A binder at this site on the DDE domain-containing protein had to reconcile charged and nonpolar surfaces lying side by side. Arginines and lysines were interspersed with leucine, methionine and aromatic side chains, and acidic groups lay close by. Every structure and outcome described here was computed with a structural model, so each is plausible but unconfirmed by experiment.

Target sequence: MANKLSNEKRAQILSVLCEGMGINAATRITGVSKNTVLKLLADAGEACAKYQDEAMRNLTCKRVECDEIWSFVGMKQKNVPEELEGILGYGDVYTWTAIDADTKLIPCWHVGTRDLASAKAFISDMASRLANRVQLTTDGHKAYLEAVEEAFGANVDFAQLIKIYGTLGQSTNDARRYSPSEFTGSEKRVITGNPDIEKISTSYVERQNLTMRMHMRRFTRLTNAFSKKLENHMHAISLYFMFYNFCKIHKSLRVTPAMEAGVSKTLWEISDIVALIPEEVPKKRGSYKKKL

Starting minibinder, 90 residues: MDEETREEMELLAYDFSKVIGDVFRDIDKLKAVLLEFVAKFLEEIRGDPLIREFVRKAREAIDARGDLDDEEYEELMDLLEEIYEKFLAQ

The binder's helix 1 lay against the target helix bearing R207, L210 and R213. Helix 2 covered target Y165, and helix 4 met target M214, R217 and R221.

Round 1 combined E10Q in helix 1, where the glutamate rested on target R207, with G21E in the following loop, where the glycine only grazed target W70. Predicted affinity increased, and this design became the parent. Q10 touched target R207 and L210, while E21 lay against W70 and formed a salt bridge with R213. Either the added packing or the new charge pair could have helped.

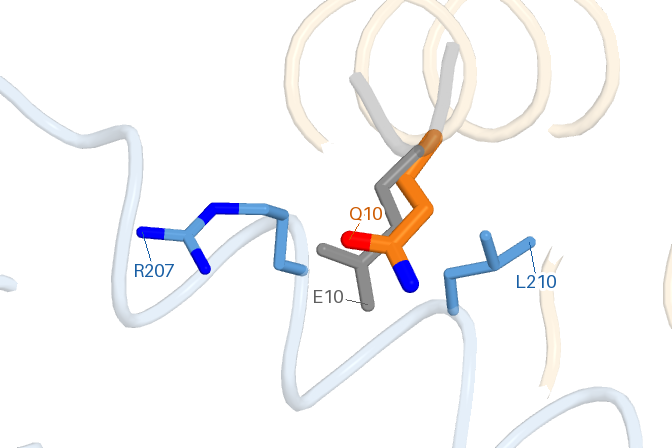
E10Q beside target R207 and L210, with the old side chain gray, the new one orange and target residues blue. The close-ups each come from a single predicted structure, whose polar contacts are dashed; the text goes by what most predictions agree on, which may be fewer bonds.

Round 2 introduced K18D in helix 1. The lysine had formed salt bridges with target D67 and D139 and a hydrogen bond to the E68 backbone. The modelled interaction got much weaker. D18 merely brushed target R213, probably because a short acid was poorly matched to a spot beside two aspartates.

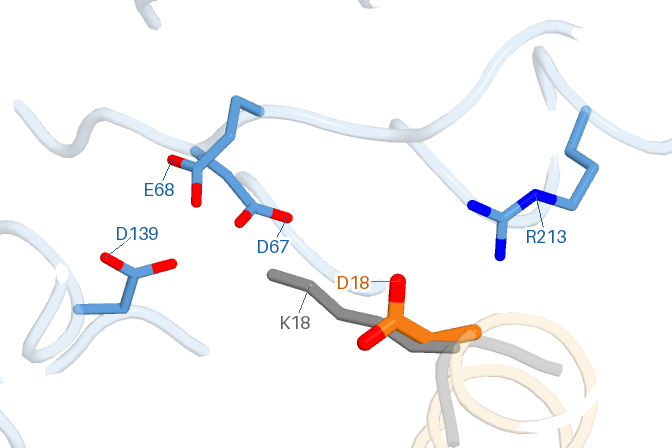
K18D with target D67, E68, D139 and R213.

In round 3, D70Q and Y73W altered helix 4, where D70 had paired with target K76 and K78, and Y73 had leaned on target W70. Predicted affinity was lower. Both new side chains reached target F72, W73 kept the tryptophan contact, and the binder shifted. The extra packing may not have repaid the lost salt bridges.

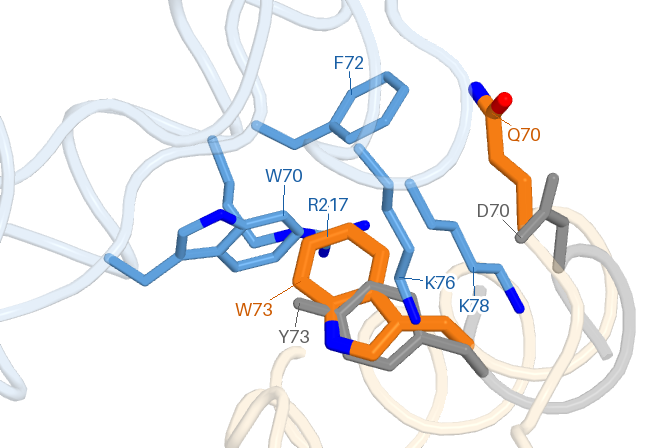
D70Q and Y73W with target W70, F72, K76, K78 and R217.

Round 4 tested E81K, replacing a helix 4 glutamate that lay against target M214 and R218 and paired with R217 and R221. The mutation was predicted to be strongly deleterious. The binder could no longer be placed reliably, plausibly because the arginine cluster repelled the lysine.

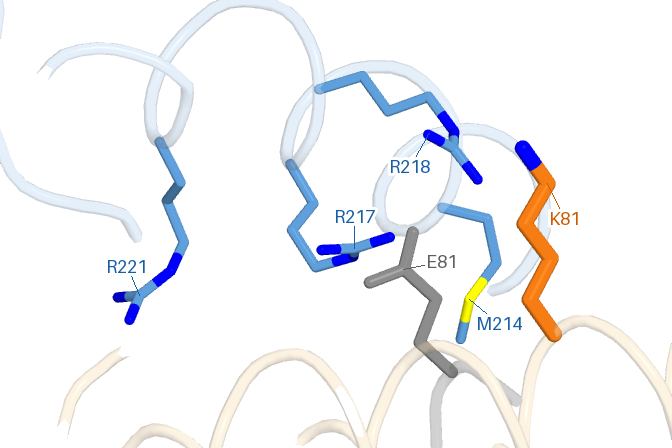
E81K with target M214, R217, R218 and R221.

Round 5 made L11M in helix 1, where the leucine sat against target S203 and R207. Predicted affinity decreased sharply. Methionine touched the same residues, so its contacts did not explain the loss. Elsewhere, binder K18 lost its hydrogen bond and binder R6 approached the like-charged target K251.

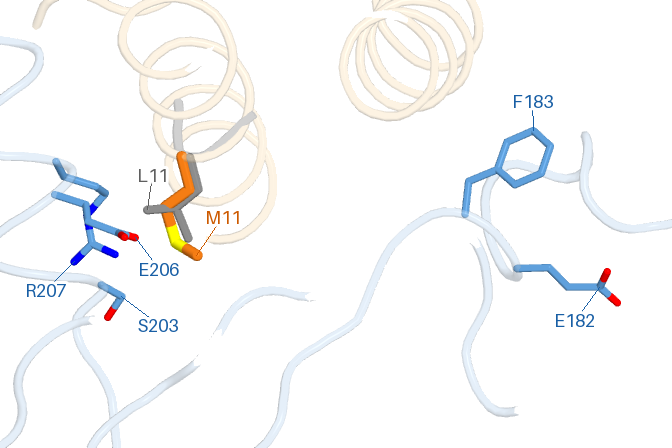
L11M with target E182, F183, S203, E206 and R207.

Round 6 joined E7Y in helix 1 to D78V and Y84R in helix 4. E7 had paired with target R207, and D78 with R217 and R221. Y84 had covered target L210 and M214 while hydrogen bonding to T211. Together the mutations were predicted to impair binding severely, and no dependable pose emerged. Removing two acids and adding an arginine probably suited this basic surface badly.

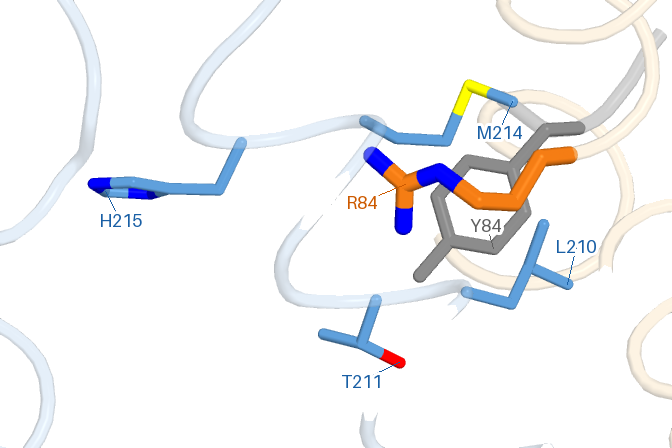
Y84R, laid onto the parent's pose, with target L210, T211, M214 and H215.

In round 7, D15A in helix 1 and D70E in helix 4 replaced aspartates that had paired with target K163 and with target K76 and K78, respectively. Predicted affinity was far lower. The binder shifted, and neither new residue held a stable contact. Losing those charge pairs may have unseated it, although the two effects could not be separated.

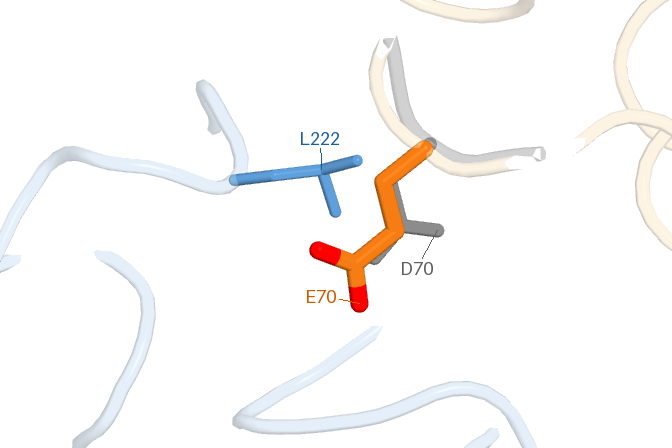
D70E near target L222, with the parent laid onto the new pose.

Round 8 comprised Q10H, R25V and Y84L. Q10 had touched target R207 and L210, loop residue R25 had lacked a regular partner, and Y84 had contacted target L210, T211 and M214. The modelled interaction became far weaker, with no trustworthy placement. Leucine's inability to supply the tyrosine's hydrogen bond was one possible cause.

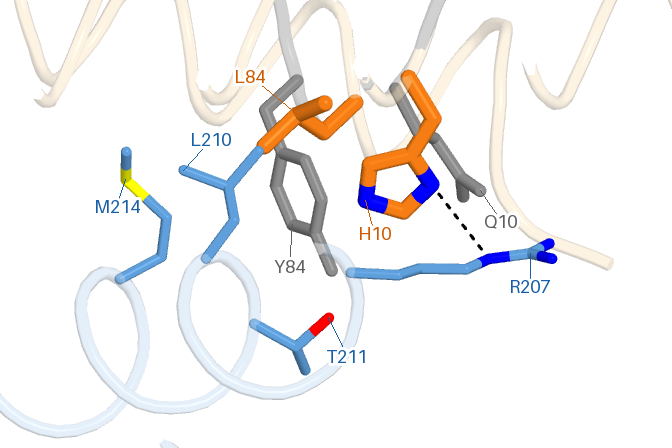
Y84L and Q10H with target R207, L210, T211 and M214.

Round 9 brought E21R, D70G and D78F. On the target, E21 had engaged W70 and R213, D70 the lysines K76 and K78, and D78 the arginines R217 and R221. The set was predicted to be highly deleterious. Its pose was uncertain, probably because three acids facing positive charges had gone at once.

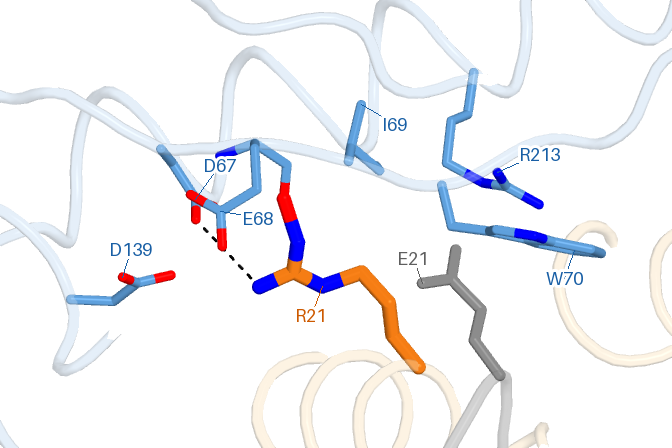
E21R with target D67, W70, D139 and R213.

Round 10 paired E8R with K18N in helix 1. E8 had made no lasting contact, whereas K18 had engaged target D67, E68 and D139. Predicted affinity decreased greatly, and the model found no convincing arrangement. As in round 2, losing the lysine may have mattered, though E8R could also have contributed.

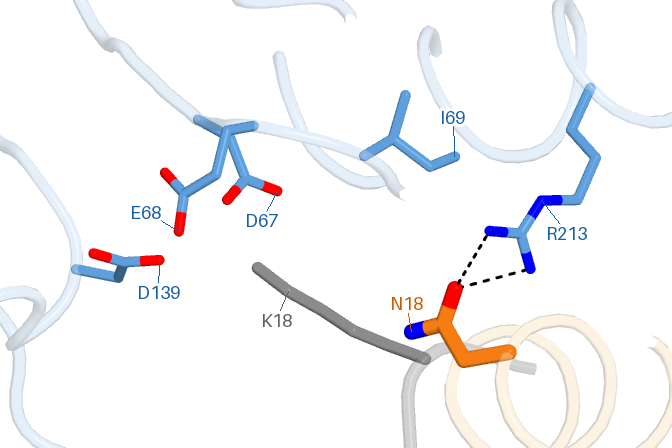
K18N with target D67, E68, I69, D139 and R213.

Round 11 tried L12I in helix 1 with M77T and Y84S in helix 4. L12 had no consistent target partner, M77 had rested on target R217, and Y84 had spanned target L210, T211 and M214. Predicted affinity was much lower. No reliable contacts could be assigned, but the two small polar replacements probably covered less of the target helix.

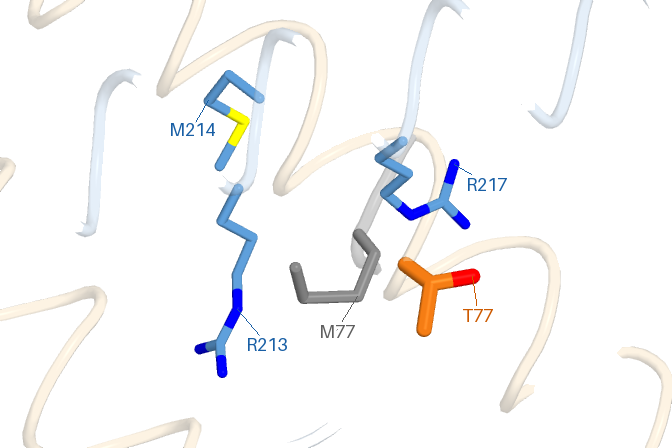
M77T, laid onto the parent's pose, with target R213, M214 and R217.

Round 12 placed V23P in the loop after helix 1, where the valine had made no lasting target contact. The modelled interaction got much stronger, and the variant replaced the round 1 design as parent. P23 settled against target W70, and binder E3 paired with target K251. Meanwhile, binder E7 and K18 lost their salt bridges to R207 and D67. Proline often fits well against aromatic rings, and it may also have stiffened the loop.

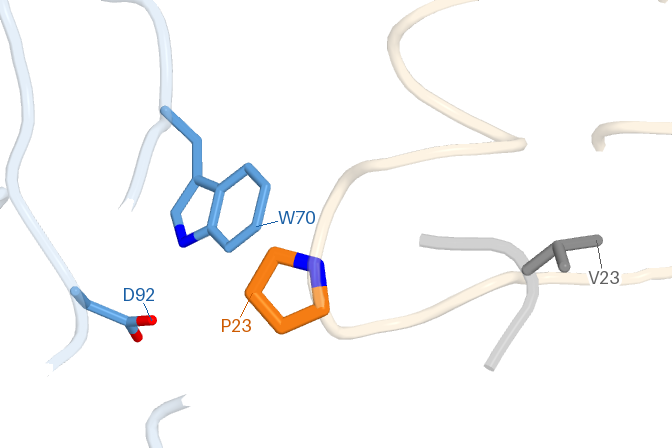
V23P with target W70 and D92, with the earlier binder laid onto the new pose.

Round 13 tested A32I in helix 2, where the alanine touched target Y165. The mutation was predicted to be roughly neutral and was not kept. I32 additionally reached target L168 and T184, suggesting room for a larger side chain but little reward for filling it.

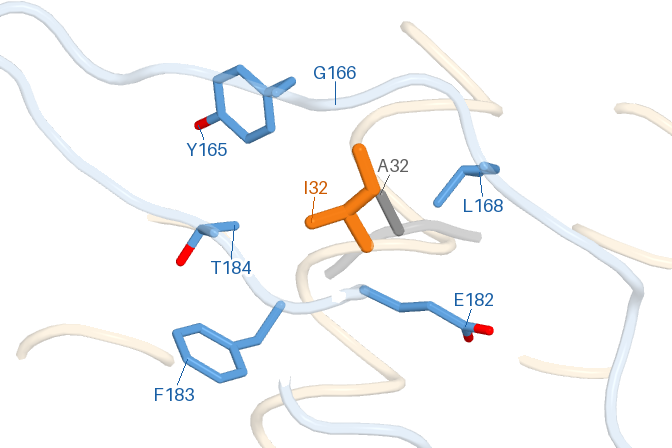
A32I with target Y165, L168, F183 and T184.

Round 14 combined D22G in the loop, V33I in helix 2 and D70E in helix 4. D22 had touched target W70 and paired with R213, V33 had rested on target Y165, and D70 had no stable contact in this parent. Predicted affinity was higher, and all three mutations were carried forward. G22 only skimmed W70, I33 stayed on Y165, and E70 formed salt bridges with target K76 and K78. Glutamate's longer reach may have helped, but it had made no such bridges in round 7, so any benefit seemed to depend on context.

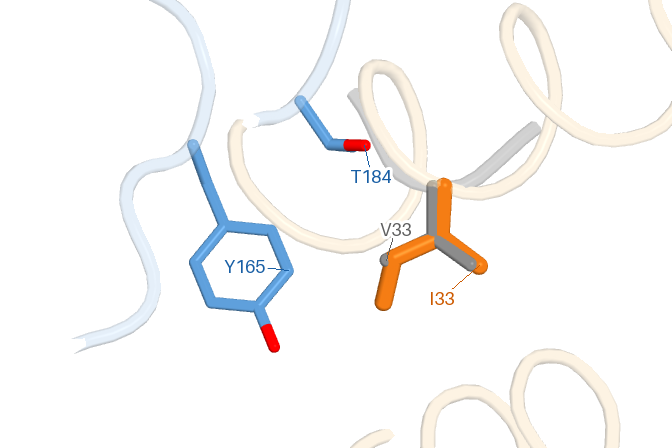
V33I with target Y165 and T184.

Round 15 made M9L and D15A in helix 1 and E36A in helix 2. M9 had lacked a regular partner, D15 had paired with target K163 while lying near E206, and E36 had hydrogen bonded to target S181 and touched T184. The combination was predicted to impair binding greatly and was dropped. L9 and A15 held no stable contacts, and A36 scarcely reached the target. The lost polar contacts probably outweighed the salt bridges that binder K18 regained with target D67 and D139.

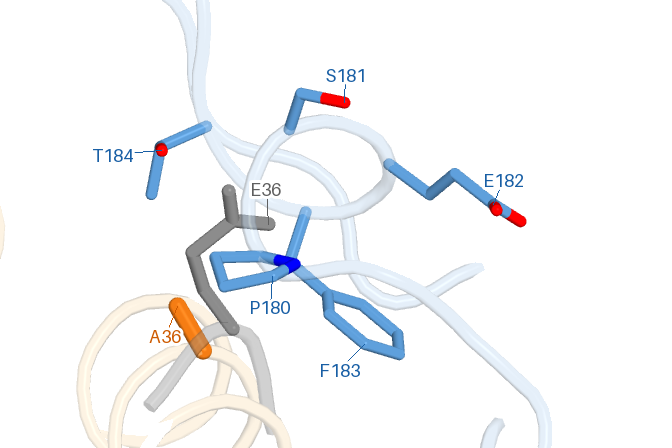
E36A with target P180, S181, F183 and T184.

The best design came from round 14 and carried E10Q, G21E, D22G, V23P, V33I and D70E. Its interface was modelled with confidence, and its predicted affinity was far higher than that of the start.

Final sequence: MDEETREEMQLLAYDFSKVIEGPFRDIDKLKAILLEFVAKFLEEIRGDPLIREFVRKAREAIDARGDLDEEEYEELMDLLEEIYEKFLAQ

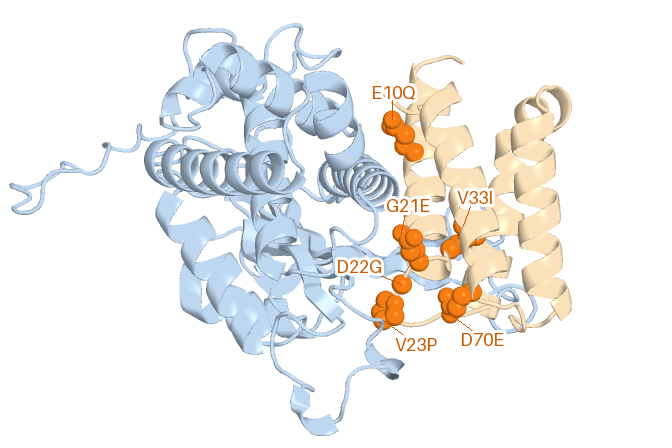
The final complex, with the target pale blue, the binder pale orange and side chains that differ from the start as orange spheres.

Overall, the predictions favored binder acids facing the target's positive charges: E21, E74, D78 and E81 around R217, E70 at K76 and K78, and D15 at K163. Only E81 was tested alone. They also favored well-fitting nonpolar side chains, most clearly proline at binder position 23 against target W70 and leucine over methionine at 11. Binder Y14 and Y84 combined packing on target L210 with hydrogen bonds, while helix 2 covered target Y165. The changes to avoid were charge reversals at binder positions 81 and 18, although K18's salt bridges were absent from the best design. Replacing binder D15, D78 or Y84 also always accompanied a large predicted loss, though each was changed only alongside other mutations.